Interviewer: What is the target?

Designer: An HNH endonuclease from Leptospira, or possibly one domain of it. The site combines a helix, strands and loops, with many hydrophobic and aromatic side chains.

Interviewer: The target sequence is MSKKVQTKKFTTKFIREKLEEQDFKCFLSGLPLEPFNTEASHRIPLGEKHRGKHEPENIVFIRKELKSLKRECSIEEIVSICKAIIKIHG

The starting design, a 67-residue minibinder, is QEEFSEEEDMREISLELIVLLIERAIKRARRMSKAEIEEAFEEFLERAGGDEEVKRIIYKFRREVLQ

Folding the sequences together gives this model.
């Protein structure tokens, strides 16, 4: 408790509230979040291209299988990729 | 003002996600038999693989639920 002010910016309360805000569904796909199929990701990717920040406001929870894609791409880029996939295979 | 590394933060969030999602799954499993609940925990342990920290969390919940 006493150290949360200095070192913890991702508290249990924050995580629980965020899960509830997402209705326990993946931020990207809307598919259910279950134990062991869920990962935390940055809504805006870190790095020079997208310049997302590592902070609570930039954390979302997604299905594990989407992690690699979300790490590299903005939501806009992911939507574009999904549209291309649907065009080919849909 | 020191912060944990990104990697450390994401690992801690991952562990807490596992805790909270298992907790929710258990609440939803009220209609499951004790045997079915035990089978679910065996699956959780199998999926945890060699991750001792995750296994410790699973054992803690198993003890609490089945006690």
């Amino acid at each position: 408790m006493s150290k949360k002010v200095q070192t913890k910016k991702f508290t249990t309360k924050f995580i629980r509230e965020k899960l509830e805000e997402q209705d326990f569904k993946c931020f990207l796909s809307g598919l259910p979040l279950e134990p062991f199929n869920t990962e935390a990701s940055h809504r805006i990717p870190l790095g020079e291209k997208h310049r997302g920040k590592h902070e609570p406001e930039n954390i979302v929870f997604i299905r594990k299988e989407l992690k690699s894609l979300k790490r590299e791409c903005s939501i806009e880029e992911i939507v574009s990729i999904c549209k291309a996939i649907i065009k080919i295979h849909g | 003002q020191e912060e944990f590394s990104e990697e450390e933060d994401m690992r801690e969030i991952s562990l807490e996600l596992i805790v909270l999602l298992i907790e929710r799954a258990i609440k939803r499993a009220r209609r499951m038999s004790k045997a079915e609940i035990e089978e679910a925990f065996e699956e959780f342990l199998e999926r945890a693989g060699g991750d001792e920290e995750v296994k410790r969390i699973i054992y803690k919940f198993r003890r609490e639920v089945l006690q």

How do they meet?

Designer: Mainly through the binder's first helix, which runs from target His54 past Phe10, Ile15 and Leu19 to Pro35. Its second and third helices meet target Phe36. Every structure and outcome here is a computed prediction, with no binding measured.

Interviewer: Each round alters the incumbent, the best design so far. What do Met10→Tyr, Leu21→Asp and Arg28→Asn do in the first helix?

Designer: They are predicted to diminish binding. Tyr10 hydrogen-bonds to target His42 but loses methionine's contacts with His54 and Ile59. Asp21 gives up leucine's place against target Leu19, Phe24 and Leu33, Asn28 makes no lasting contact, and the binder shifts. Putting a charge at that hydrophobic patch is a plausible cost.

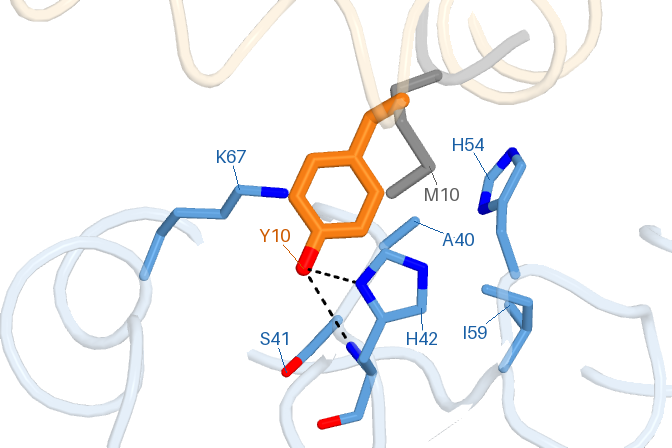
Met10→Tyr near target His42, His54 and Ile59, with the old side chain gray, the new one orange and target residues blue. Throughout, dashed lines are the polar contacts of just the one model drawn; the text goes by what most predictions agree on, which may be fewer bonds.

Interviewer: And Gly50→Asp in a loop, with Glu53→Asp in the third helix?

Designer: The pair is superior by the score and becomes the incumbent. Neither position steadily touches the target before or after, so contacts don't explain the gain.

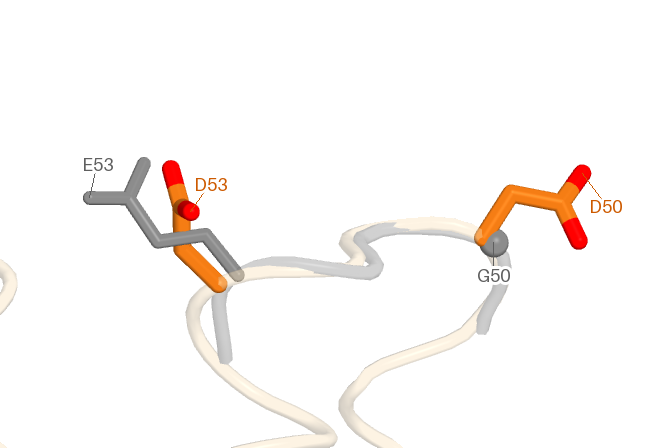
Gly50→Asp and Glu53→Asp, with no target residue close enough to draw.

Interviewer: What about Glu6→Pro and Arg24→Val, both in the first helix?

Designer: That design underperforms in silico. Pro6 keeps target His54 but loses Leu46, while Val24 still meets target Phe24. Proline may be too short to reach both of glutamate's partners.

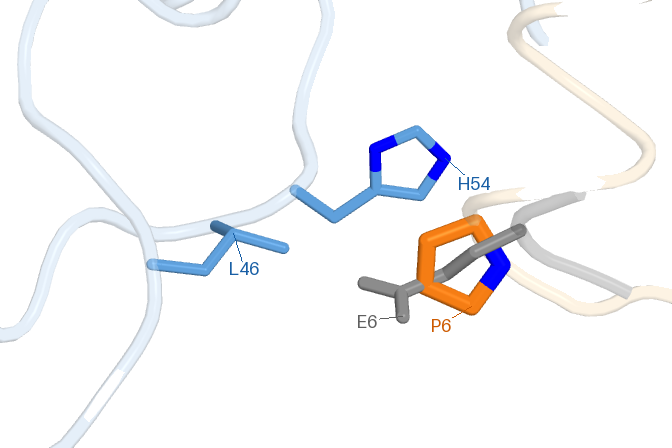
Glu6→Pro beside target Leu46 and His54.

Interviewer: How do Glu6→Asp, Ile13→Ala and Val54→Arg fare?

Designer: They are predicted to be very harmful, and no reliable binding arrangement emerges. Glu6 reached target Leu46 and His54, Ile13 covered Phe10, Ile15 and Ala40, and Val54 touched Phe36. Shortening two side chains and charging a hydrophobic contact could each contribute.

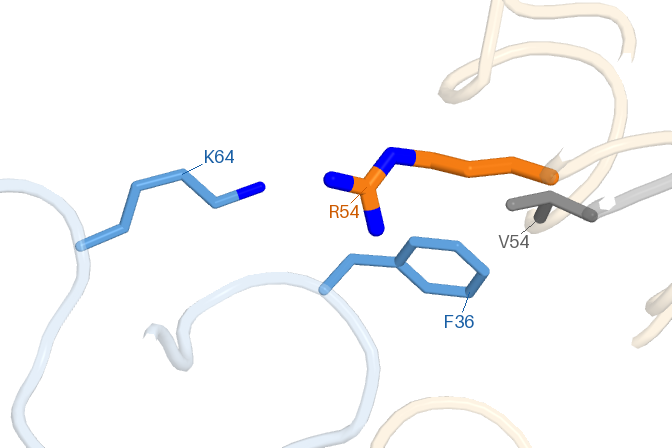
Val54→Arg near target Phe36 and Lys64, with the variant laid onto the earlier design's pose.

Interviewer: What happens with Glu6→Leu, Arg24→Ser and, in the second helix, Arg47→Val?

Designer: They are predicted to be harmless, but the incumbent stays. Leu6 still touches target Leu46 and His54, Ser24 keeps Phe24, and Val47 keeps Phe36. These contacts apparently don't require the original charges.

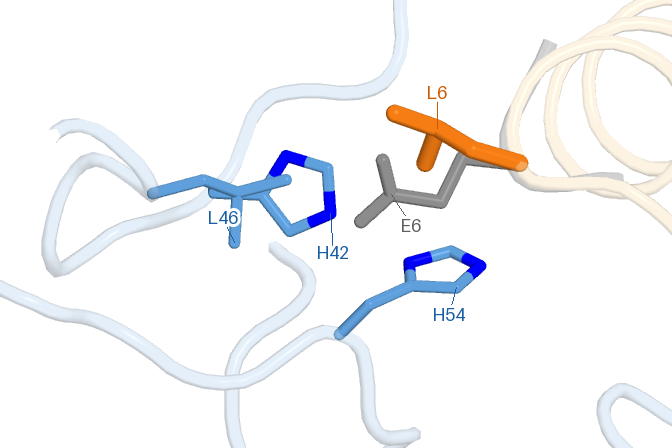
Glu6→Leu near target His42, Leu46 and His54.

Interviewer: And Ile22→Phe with Val54→Ala?

Designer: The result is inferior by the score. Phe22 meets target Pro35 as isoleucine did, but Ala54 no longer reaches Phe36, and binder Ile58 loses that ring too. Thinner hydrophobic cover there may be responsible.

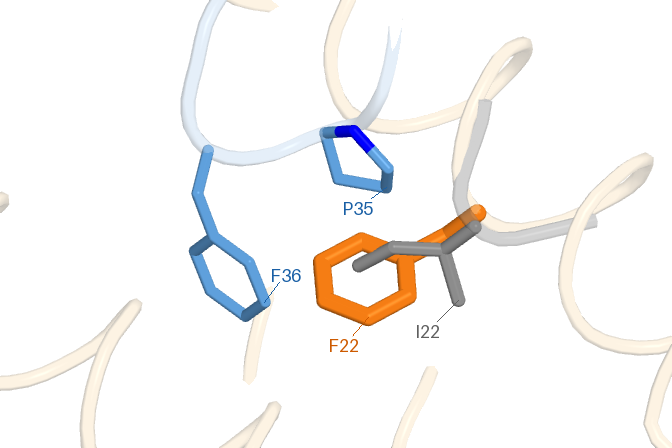
Ile22→Phe beside target Pro35 and Phe36.

Interviewer: What comes of Leu20→Met and Glu23→Val, along the first helix?

Designer: This variant is predicted to bind much more weakly. Met20 keeps leucine's partners, target Thr12, Ile15, Arg16 and Leu19. Val23, however, cannot form glutamate's salt bridge to target Arg16. That lost charge pair is the likelier cause, though it isn't isolated.

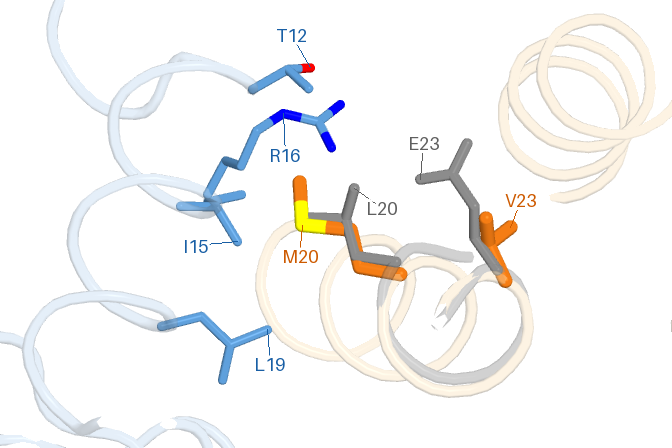
Leu20→Met and Glu23→Val near target Thr12, Ile15, Arg16 and Leu19.

Interviewer: How about Ile18→Val, Leu20→Lys and Arg47→Pro?

Designer: Together they are predicted to be harmful. Val18 only grazes target Phe36, and Lys20 retains just Leu19, perhaps because a positive charge sits poorly near target Arg16. Pro47 still touches Phe36, but proline may strain the second helix.

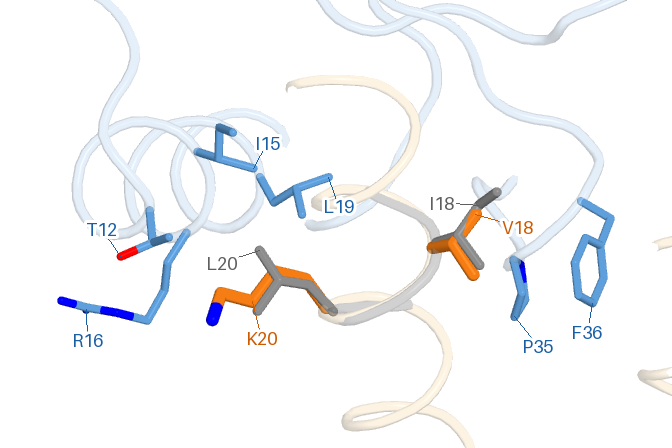
Leu20→Lys and Ile18→Val near target Arg16, Leu19, Pro35 and Phe36.

Interviewer: What do Glu16→Met and Leu17→Ile do in mid-helix?

Designer: They underperform in silico. Met16 loses glutamate's hydrogen bond to target Thr12. Ile17, which branches closer to the backbone than leucine, keeps target Thr38 and Phe61 but loses Ile15, Leu19 and Ala40. The pair doesn't reveal which loss matters.

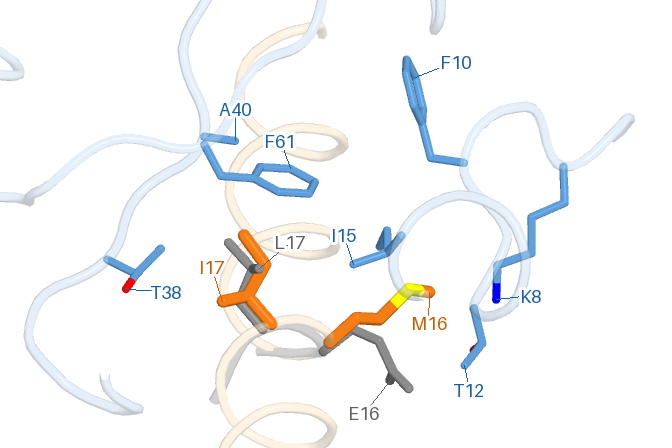
Leu17→Ile and Glu16→Met near target Thr12, Ile15, Thr38 and Phe61.

Interviewer: And Glu6→Arg, Glu16→Gly and Leu20→Val?

Designer: These are predicted to boost binding, and all three enter the incumbent. Arg6 keeps target Leu46 and His54. Gly16 gives up the Thr12 hydrogen bond, so that bond looks dispensable. The smaller Val20 still meets target Ile15, Arg16 and Leu19, and binder Ile13 gains Phe61 while losing Ile15. Less bulk may let the helix settle differently, but no single substitution can take the credit.

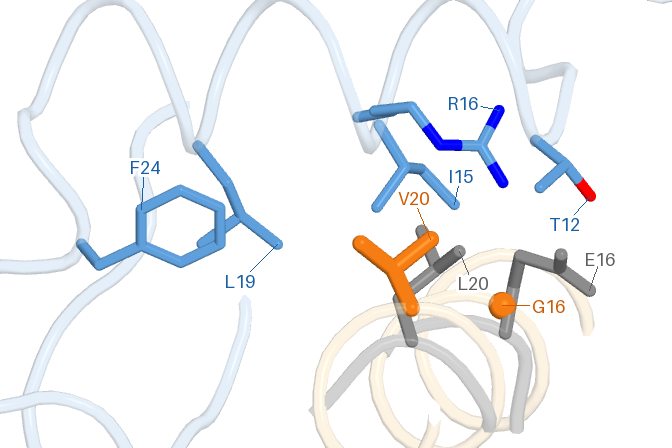
Leu20→Val and Glu16→Gly near target Thr12, Ile15, Arg16 and Leu19.

Interviewer: What about Arg6→Asn, Asp9→Met and, in the third helix, Ile58→Asp?

Designer: The design is far inferior by the score, with no dependable placement on the target. Arg6 and Asp9 both engaged target His54, and methionine cannot reproduce aspartate's hydrogen bond. Ile58 only brushed target Phe36, but a charge there might disturb the binder's own fold.

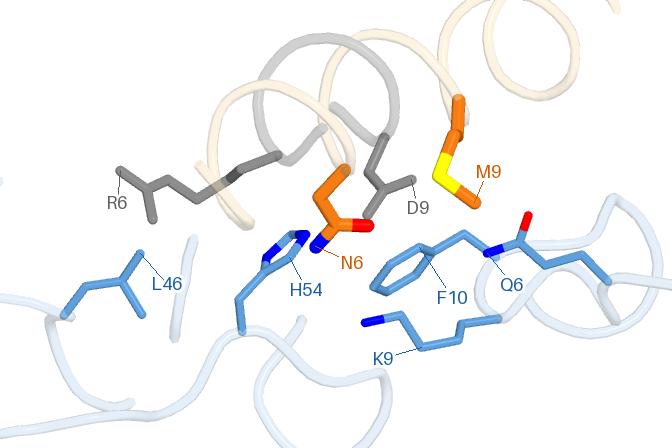
Asp9→Met and Arg6→Asn near target Phe10, Leu46 and His54, with the variant laid onto the earlier design's pose.

Interviewer: How do Glu2→Arg, in the opening loop, and Ala40→Leu, in the second helix, compare?

Designer: They outperform the incumbent in silico and are carried forward. Neither binder position has a lasting target contact, old or new. An effect on overall charge or helix packing is possible, but the interface offers no explanation.

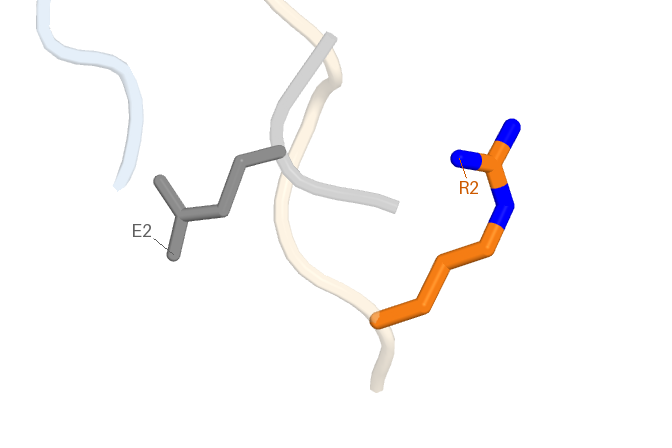
Glu2→Arg, with the old binder laid onto the new pose and no target residue close enough to draw.

Interviewer: And the loop substitutions Phe4→Leu and Asp51→Ala?

Designer: Binding is predicted to be weaker. Leu4 loses phenylalanine's faint touch on target Lys8, and position 51 stays off the target either way. So small a contact change says little about the cause.

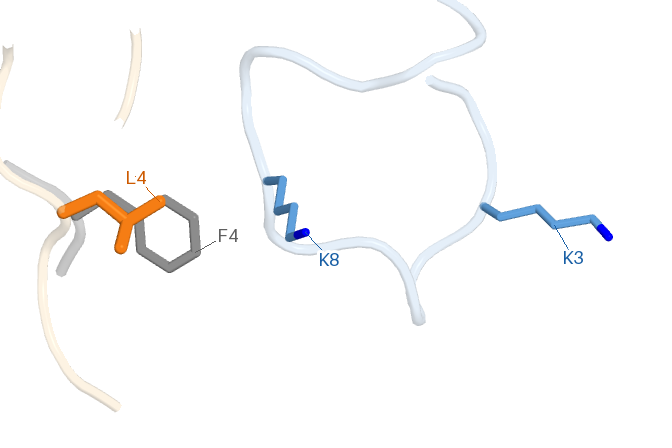
Phe4→Leu near target Lys3 and Lys8.

Interviewer: What follows from Ser5→Thr and Val20→Ile?

Designer: They are about level by the score, so neither is kept. Loop position 5 remains clear of the target. Ile20 adds target Ile15 to the Arg16 and Leu19 that valine now touches, so either branched hydrophobic residue seems to fit.

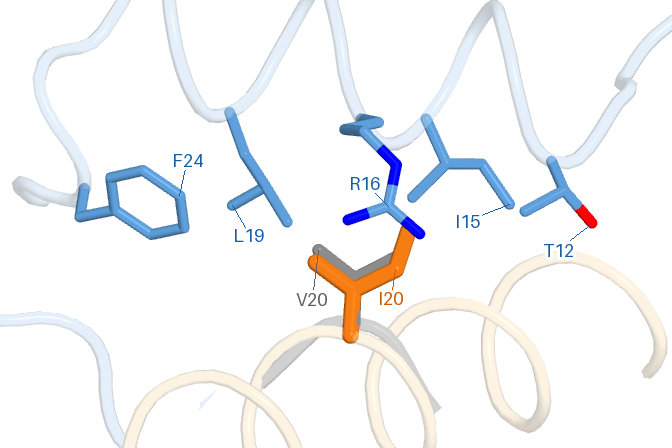
Val20→Ile near target Ile15, Arg16 and Leu19.

Interviewer: What about Asp9→Glu with Asp51→Ala?

Designer: That pair is predicted to diminish binding sharply. Glu9 loses target Phe10, and its hydrogen bond to His54 now involves backbone. The binder shifts, parting its Arg6 from target His54 and its Glu12 from Lys8. Ala51 still touches nothing on the target, and cost less when paired with Leu4, so glutamate's extra length probably upsets a close fit.

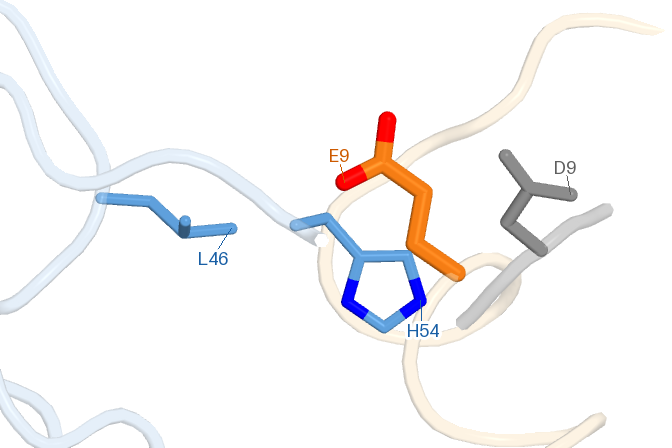
Asp9→Glu near target Leu46 and His54, with the old binder laid onto the new pose.

Interviewer: And Asp9→Glu and Asp51→Ala together with Phe44→Ile?

Designer: This also underperforms badly in silico, now without a trustworthy pose. Phe44, in the second helix, lay against target Pro35 and Phe36. Removing its ring may weaken that end of the interface while Glu9 disturbs the other.

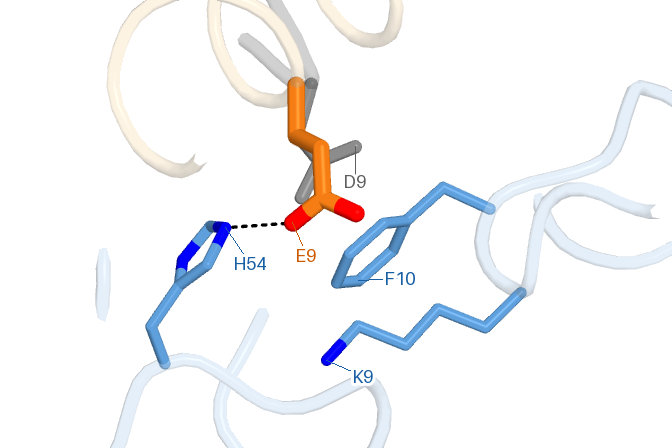
Asp9→Glu near target Lys9, Phe10 and His54.

Interviewer: How does Leu17→Ile fare with Ala25→Ile?

Designer: Predicted binding is essentially unchanged, and the incumbent stands. Ile17 again loses target Ile15 and Leu19, while Ile25 rests against Pro35, which alanine scarcely reached. The gain may offset the loss, or position 17 may simply tolerate isoleucine.

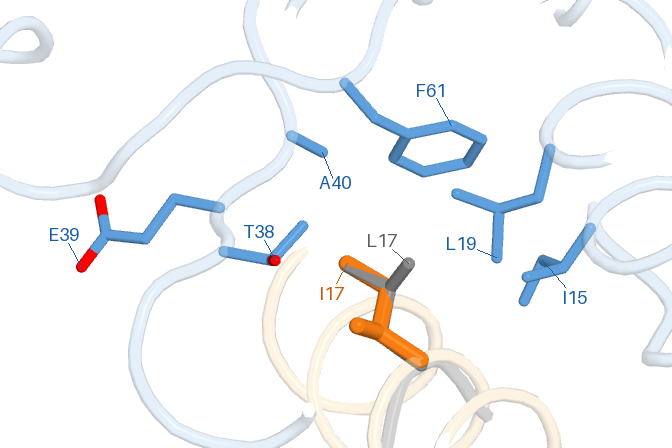
Leu17→Ile among target Ile15, Leu19, Thr38 and Phe61.

Interviewer: What do Leu21→Val, Arg24→Phe and Arg47→Trp do?

Designer: They are predicted to be severely harmful, leaving the binder's position uncertain. Leu21 spanned target Leu19, Phe24, Leu33, Glu34, Pro35 and Thr38, and valine may be too short for that. The new rings could also crowd target Phe24 and Phe36, where the arginines lay.

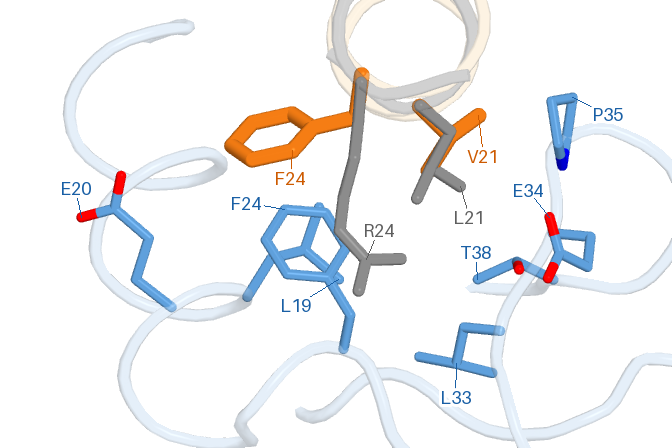
Leu21→Val and Arg24→Phe near target Leu19, Phe24, Leu33 and Pro35.

Interviewer: Which design comes out best overall?

Designer: The one carrying Glu2→Arg, Glu6→Arg, Glu16→Gly, Leu20→Val, Ala40→Leu, Gly50→Asp and Glu53→Asp. It is far superior to the start by the score, and its interface is confidently predicted.

Its sequence is QREFSREEDMREISLGLIVVLIERAIKRARRMSKAEIEELFEEFLERAGDDEDVKRIIYKFRREVLQ

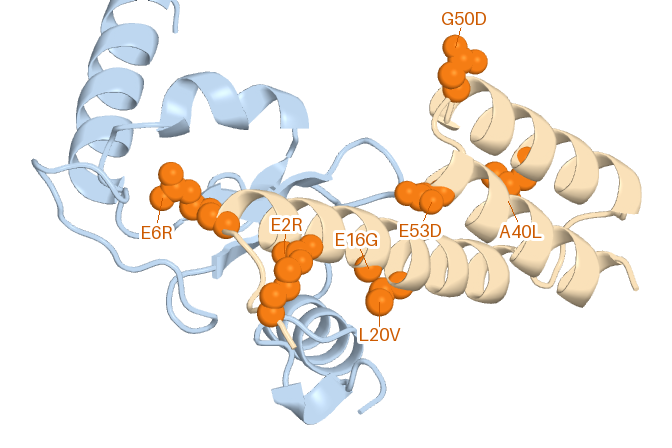
The final complex, with the target pale blue, the binder pale orange and side chains that differ from the start as orange spheres.

Interviewer: So what does this target want from a binder?

Designer: The predictions favor a helix with a hydrophobic stripe: Met10 against target Ala40 and His42, Ile13 against Phe10 and Phe61, Leu17 against Ile15, Leu19 and Phe61, and Leu21 against Leu19, Phe24 and Leu33. Position 20 suits valine or isoleucine. Binder Ile18, Phe44 and Val54 supply hydrophobic cover for target Phe36.

Polar residues border that stripe. The favored design has the short Asp9 hydrogen-bonded to target His54, and salt bridges from Glu23 to target Arg16, Glu12 to Lys8 and Arg28 to Glu34. Position 6 accepts varied side chains long enough to reach target Leu46 and His54, while position 16 can be glycine.

Since the substitutions come in groups, each warning is an inference. The predictions argue against lengthening Asp9, removing Glu23's charge, shrinking Ile13, Leu21 or Val54, and putting charges at positions 20, 21, 54 or 58. They also favor some changes away from the interface, for reasons the contacts don't reveal.